The target was an EF-hand superfamily calcium-binding protein from Actinomycetes. Its site was a largely helical surface of aromatic and aliphatic side chains, bordered by acidic residues.

Target sequence: MPVTESQAHALAVRFQHWDRDHNGHMEWSDMENAVRRLGEAFGRTEDSREWGALAESCRRYWQVLVQHADTDRDGRISQDEYVTAFGDGVMADPAAFDGVFRSLLENVVRLADVDGDGRLGKEEYTRLMGSWYNAGESDAEALFGRLDADRDGFLTLDELVRSASSTFVDDDPVLTEPPPSR

Starting binder, a 70-residue miniprotein with three helices: SFSFFSFFILYWISQQAQAYARRTGDRERAREILIEQIRLLFRYERENGGPATREQRRELKRKVRRLLAQ

Backbone model:
């Protein structure tokens, strides 16, 4: 069975941006493209509040990284510089970094909540995971089933934000530990 | 392309490193651990041409937890 045109595009984009033979660079446009991909997946326009809030969160995150990188202000950094800037940023002011990181997480799930009801159903979650993680539909559905321990078919935005770190590292997610008290 | 997938894993690793730094007072070691594990994550992604596999994520989790016990 030949790969569909949409599948071929996704594979080509992924391959082009993850060049094994080069020390890849990250640019602000990479974050803009990620925001665009997610916004389009949920029918948002560039002038929507949710798109703007996410873009602003990404801009703040990028500015923190650039402050700690050995690059100029035009926003190109190598992947190795990104990693060291991330480490330096976290250790320089952990509370401020957590605030920026958490705000970005919250704005992602708010963008995906197109009904505005404070929760994601299975279809919305699967779309979020596909557009966000490039995750397969069956993997996303299995994960949703584990997170929705109870049967009501929905996950709240608070649950998604609190569980995000353990969900993506742990293949057997639990309803998460509460975030540290602050 | 920049993937939000690694963003959540980065966040988890950063939380582990911060907890280590609070417990031990050794911020430089916490920074080293954080950077080393993110490099490992990105190596997995390069090798796969995509996200880290389930097995690679489990390996990363075990390694981060082992390093933080020291």
């Amino acid at each position: 069975m030949p790969v569909t045109e949409s599948q071929a595009h996704a594979l080509a984009v992924r391959f082009q941006h993850w060049d094994r033979d080069h020390n890849g660079h990250m640019e602000w446009s990479d974050m803009e493209n990620a925001v665009r991909r997610l916004g389009e997946a949920f029918g948002r326009t560039e002038d929507s509040r949710e798109w703007g809030a996410l873009a602003e969160s990404c801009r703040r995150y990028w500015q923190v990284l650039v402050q700690h990188a050995d690059t100029d202000r035009d926003g190109r950094i190598s992947q190795d510089e990104y990693v060291t800037a991330f480490g330096d940023g976290v250790m320089a002011d952990p509370a401020a970094f957590d605030g920026v990181f958490r705000s970005l997480l919250e704005n992602v799930v708010r963008l995906a909540d197109v009904d505005g009801d404070g929760r994601l159903g299975k279809e919305e979650y699967t779309r979020l995971m596909g557009s966000w993680y490039n995750a397969g539909e069956s993997d996303a559905e299995a994960l949703f089933g584990r997170l929705d321990a109870d049967r009501d078919g929905f996950l709240t935005l608070d649950e998604l934000v609190r569980s995000a770190s353990s969900t993506f590292v742990d293949d057997d997610p639990v309803l998460t530990e509460p975030p540290p008290s602050r | 392309s920049f993937s939000f997938f690694s963003f959540f894993i980065l966040y988890w690793i950063s939380q582990q490193a911060q907890a280590y730094a609070r417990r031990t007072g050794d911020r430089e070691r916490a920074r080293e651990i954080l950077i080393e594990q993110i490099r490992l994550l990105f190596r997995y992604e390069r090798e796969n041409g995509g996200p880290a596999t389930r097995e690679q994520r489990r390996e990363l989790k075990r390694k981060v937890r082992r390093l933080l016990a020291q």

Nothing was measured in the laboratory; all structures and outcomes described here were computed. Each trial made substitutions in the best binder so far, termed the template.

## Trial 1: positions 7 and 11

Benchmarked against the template, the Phe7→Gly/Tyr11→Phe variant ranked far lower for predicted binding. Phe7, in the binder's first helix, had rested against target residues Tyr61, Phe101, Leu104 and Leu105, whereas glycine made no lasting contact. Phe11 kept the target's Phe101 but exchanged Leu105 for Ser165, and the binder shifted. Emptying a hydrophobic pocket was a plausible cause, although neither substitution was isolated. Both were discarded.

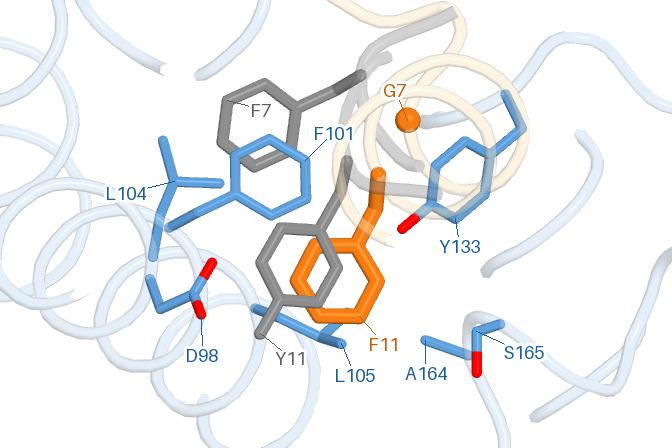
Phe7→Gly/Tyr11→Phe near target Phe101, Leu104 and Leu105, with old side chains in gray, new ones in orange and target residues in blue. Dashes in these pictures mark polar contacts in a single prediction; the text counts only contacts that most of the models share.

## Trial 2: position 7

For the Phe7→Trp variant, predicted binding remained about the same. The binder moved, and the indole retained target Tyr61, Phe101 and Leu104 while losing Leu105. The pocket apparently accepted a larger ring without rewarding it, and Phe7 stayed.

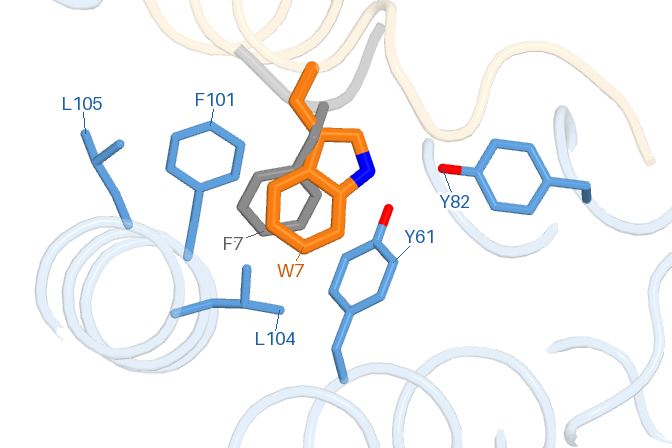
Phe7→Trp among target Tyr61, Phe101, Leu104 and Leu105.

## Trial 3: position 12

The Trp12→Tyr variant was set against the template, and its modelled binding was superior. Both rings, on the first helix, lay against target Ser165 and Val169, so the local contacts did not explain the gain. Elsewhere, binder Arg27 gained a hydrogen bond to the target's Met91 backbone, and binder Arg54 a salt bridge with Glu177. This variant became the template.

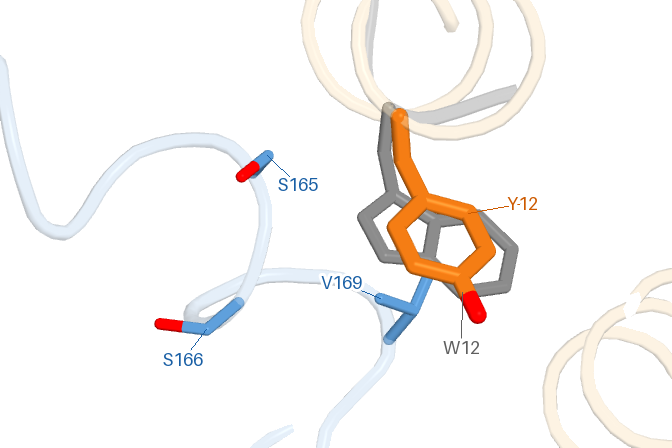
Trp12→Tyr beside target Ser165, Ser166 and Val169.

## Trial 4: positions 2 and 5

The Phe2→Tyr/Phe5→Ile change seemed to hurt predicted binding. Phe2, in the binder's N-terminal loop, had nestled among target Met26, Asp30, Met31 and Tyr82; in the shifted complex, tyrosine met Gln16 instead. In the first helix, Phe5 had only grazed target Trp132 and Asn134, whereas isoleucine leaned on Tyr133. Displacement of residue 2 was the more conspicuous loss, but this pair alone could not assign blame. Neither was kept.

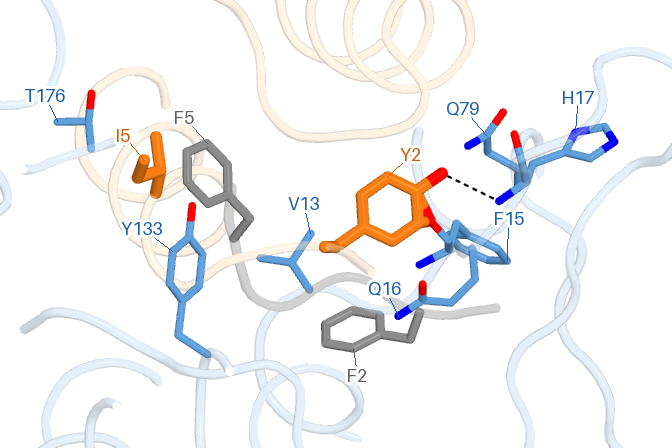
Phe2→Tyr/Phe5→Ile near target Gln16 and Tyr133, with the old binder superimposed on the new pose.

## Trial 5: position 2

Phe2→Tyr alone, compared with the template, left a large predicted advantage to the template. Tyrosine again abandoned the phenylalanine's pocket, this time for target Trp18, and the binder shifted. The added hydroxyl may have been too bulky or too polar for that space. Phe2 was retained.

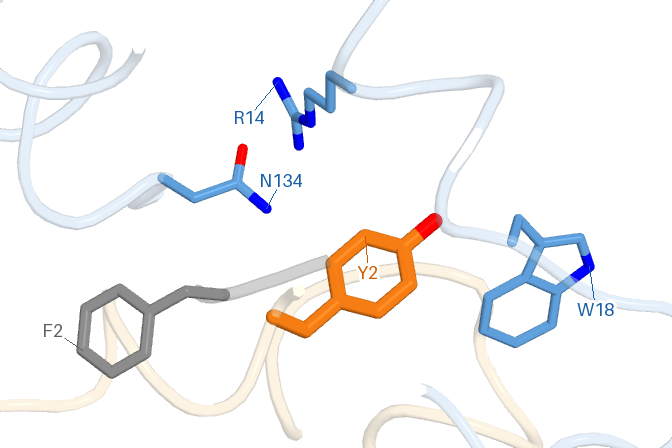
Phe2→Tyr near target Arg14 and Trp18, with the old binder overlaid on the new pose.

## Trial 6: position 34

Relative to the template, the Leu34→Ser variant ranked far lower for computed binding. Leu34, in the second helix, had covered target Phe86, Gly87 and Val90. With serine, the binder could not be placed reliably, so its contacts were unknown. A small polar side chain probably could not shield this nonpolar patch, and the leucine stayed.

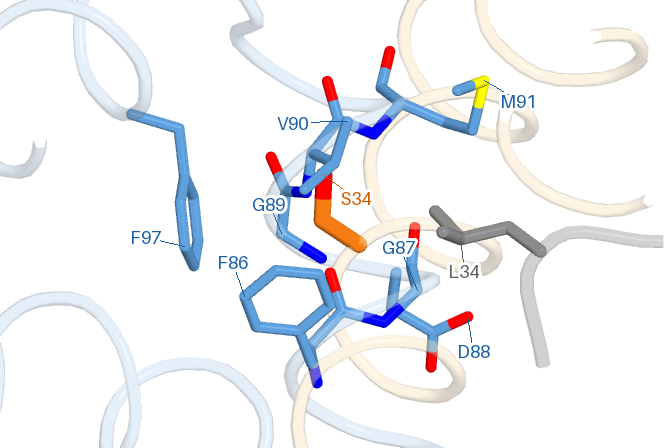
Leu34→Ser near target Phe86, Gly87 and Val90, with the variant superimposed on the earlier design's pose.

## Trial 7: position 46

For the Arg46→Ser variant, binding was predicted to deteriorate. Arg46, late in the second helix, had formed a hydrogen bond with target Gln79, while serine made no persistent contact. It was presumably too short to span the gap. The template was unchanged.

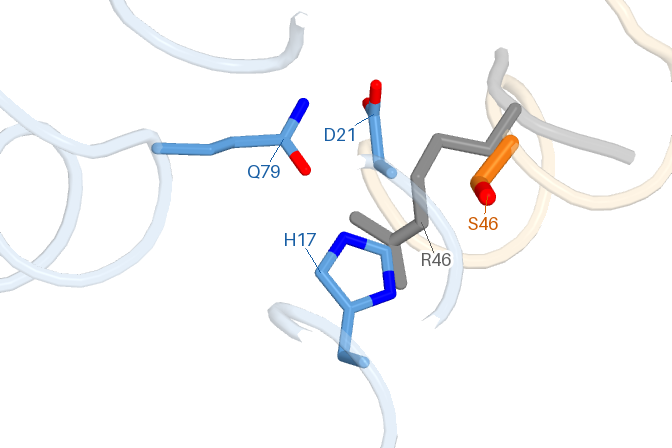
Arg46→Ser near target His17, Asp21 and Gln79.

## Trial 8: position 38

When the Ile38→Thr variant was set against the template, its modelled binding proved superior. Threonine, which is β-branched like isoleucine but smaller and more polar, preserved the second helix's contacts with target Val83 and Phe86. Farther away, binder Arg54 traded its salt bridge with target Glu177 for one with Asp139. Reduced bulk may have eased the fit, though the contacts gave no clear explanation. Thr38 was carried forward.

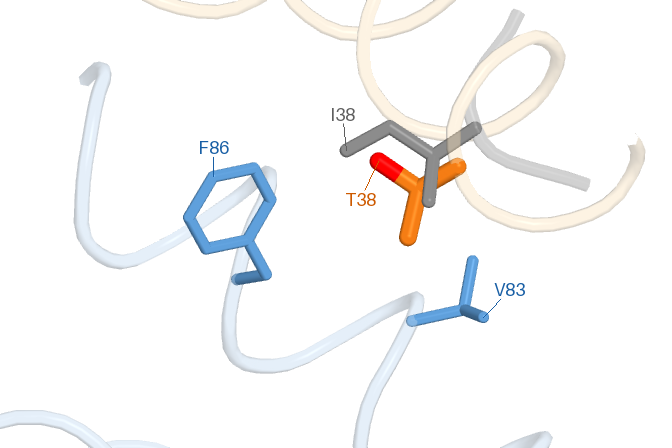
Ile38→Thr against target Val83 and Phe86.

## Trial 9: positions 11 and 38

The Tyr11→Phe/Thr38→Trp change appeared to harm predicted binding severely. In the template, Tyr11 had touched target Phe101 and Ser165, and Thr38 had touched Val83 and Phe86; the variant yielded no trustworthy placement. Tryptophan may have crowded position 38. However, Tyr11→Phe had also been part of the unfavorable pair in Trial 1, so loss of its hydroxyl remained a possible cause. Neither was adopted.

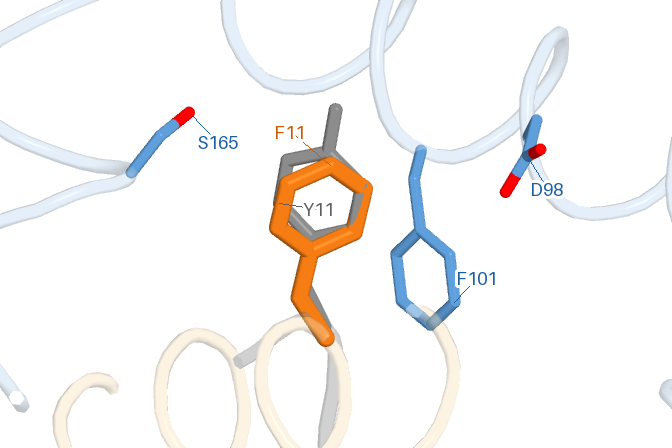
Tyr11→Phe near target Asp98, Phe101 and Ser165.

## Trial 10: positions 5 and 7

Between Phe5→Ile/Phe7→Leu and the template, the predicted advantage went to the variant. Ile5 kept the phenylalanine's contacts with target Trp132 and Tyr133 and added Val169. Leu7 held target Tyr61 and Leu104 but gave up Phe101. In the third helix, binder Arg54 gained a backbone hydrogen bond with target Glu137, and Arg57 reached Tyr133. Smaller hydrophobic side chains may have let the binder settle more favorably, but the credit could not be divided. Both entered the template.

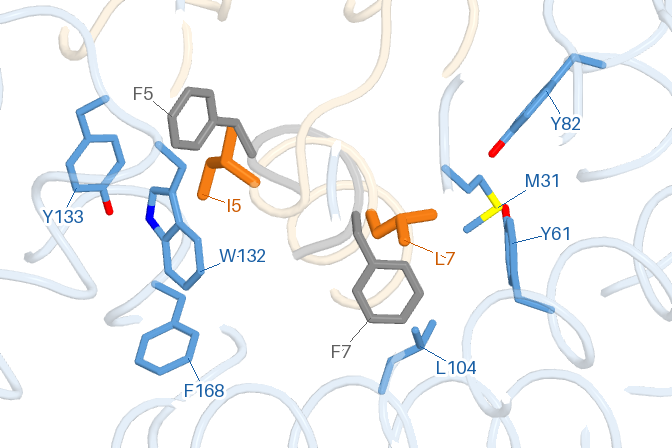
Phe5→Ile/Phe7→Leu among target Tyr61, Leu104, Trp132 and Tyr133.

## Trial 11: position 5

Benchmarked against the template, the Ile5→Gln variant ranked about equally for predicted binding. Glutamine lost target Tyr133 and Val169 but stayed against Trp132 and formed a hydrogen bond with its backbone. That bond may have offset the lost nonpolar contact. Ile5 remained.

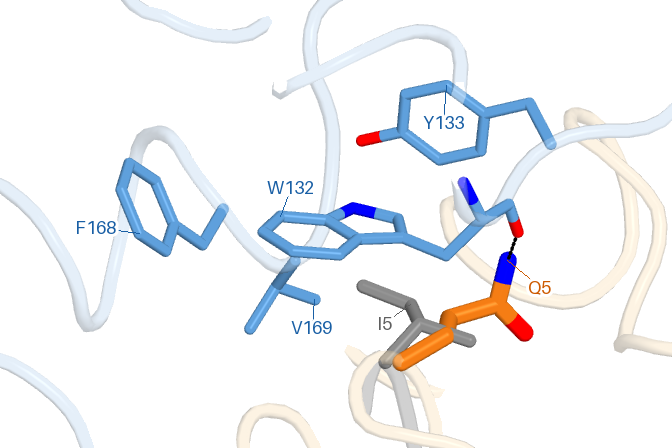
Ile5→Gln beside target Trp132, Tyr133 and Val169.

## Trial 12: position 39

For the Arg39→Val variant, binding was expected to persist essentially unchanged. Both side chains, on the second helix, touched target Val83. The starting design's salt bridge from Arg39 to target Asp80 was already absent in the template, which may explain why the charge was dispensable. Arg39 was left in place.

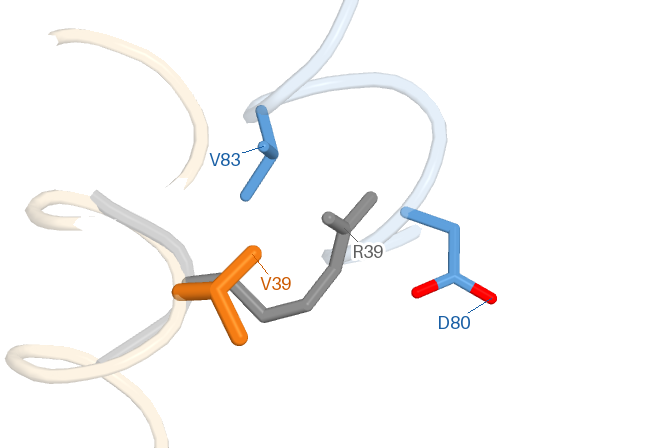
Arg39→Val near target Asp80 and Val83.

## Trial 13: positions 1 and 7

Set against the template, the Ser1→Pro/Leu7→Lys variant was far inferior in modelled binding. Both serine and proline at the N-terminus merely brushed the target near Trp18. Lys7 left target Tyr61 and Leu104 for Met31, the binder shifted, and its Phe2 lost contact with target Ala34 and Arg37. The cost of burying a charge in a hydrophobic pocket was the likelier cause, although proline was not tested separately. Both were dropped.

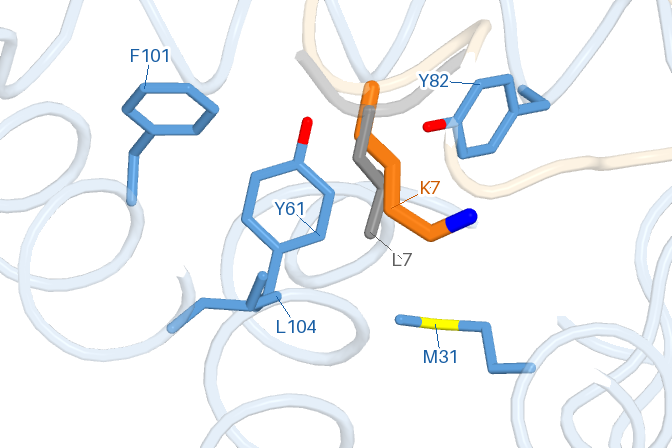
Leu7→Lys among target Met31, Tyr61 and Leu104.

## Trial 14: position 45

The Glu45→Met change seemed to weaken predicted binding. Glu45, in the second helix, had lain against target Trp18, whereas methionine contacted Asp19. The binder moved, separating its Phe8 from target Phe168 and its Ile9 from Val169, though other contacts formed. A nonpolar side chain may have suited this partly polar edge less well. Glu45 was kept.

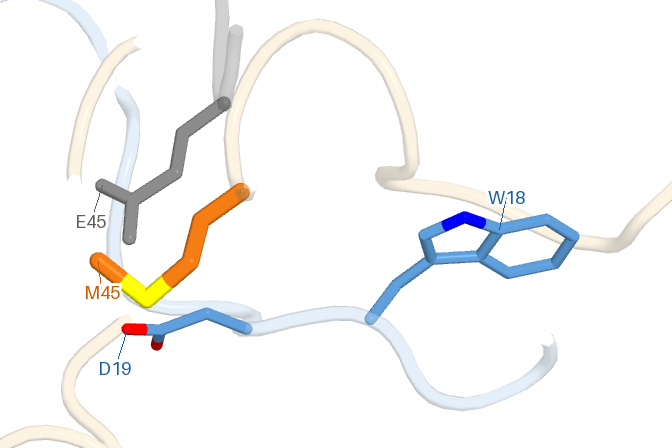
Glu45→Met beside target Trp18 and Asp19.

## Trial 15: position 34

Leu34→Val versus the template was roughly a tie for predicted binding. Valine retained target Phe86 and Gly87 but no longer reached Val90 or Met91. Together with the serine result, this suggested that nonpolar character mattered more here than length. Leu34 stayed.

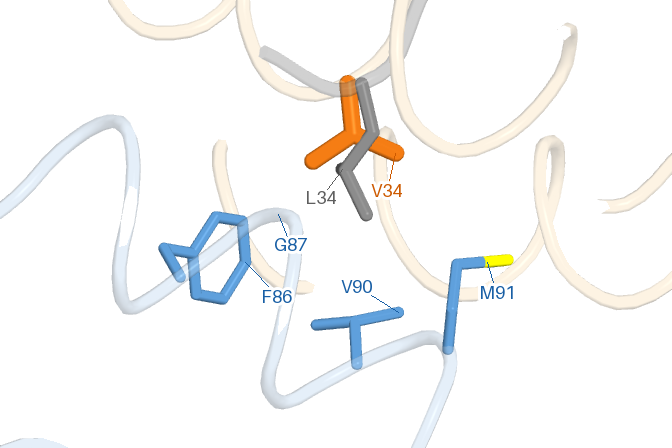
Leu34→Val near target Phe86, Gly87, Val90 and Met91.

## Overall result

The best design emerged from Trial 10 and carried Phe5→Ile/Phe7→Leu/Trp12→Tyr/Ile38→Thr. Its predicted binding far exceeded that of the starting binder, and its interface was modelled with confidence.

Final sequence: SFSFISLFILYYISQQAQAYARRTGDRERAREILIEQTRLLFRYERENGGPATREQRRELKRKVRRLLAQ

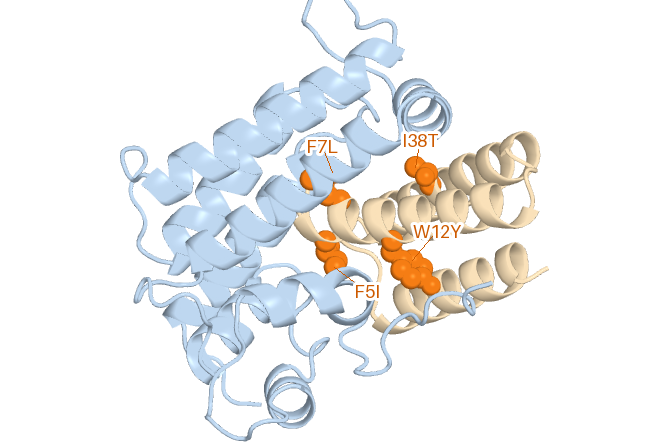
The whole final complex, with the target in pale blue, the binder in pale orange and side chains that differ from the start as orange spheres.

## What the predictions favored

The predictions favored a hydrophobic core built on the binder's N-terminal loop and first two helices. Phe2 lay by target Met31 and Ala34, while Phe4 and Phe8, never varied, met Val108 and Trp132 among others. Position 7 suited leucine or an aromatic ring against target Tyr61 and Leu104, and position 34 called for leucine or valine over Phe86 and Gly87. Tyrosine was preferred to tryptophan at position 12, and threonine to isoleucine at 38, so greater bulk was not in itself an advantage.

At the margins, the models favored keeping Glu45 and Arg46, and accepted glutamine at position 5 and valine at 39. They argued against tyrosine at 2, serine at 34 or 46, and methionine at 45. Glycine or lysine at 7, phenylalanine at 11, tryptophan at 38 and proline at 1 appeared only in unfavorable pairs, and so warranted caution without being individually implicated.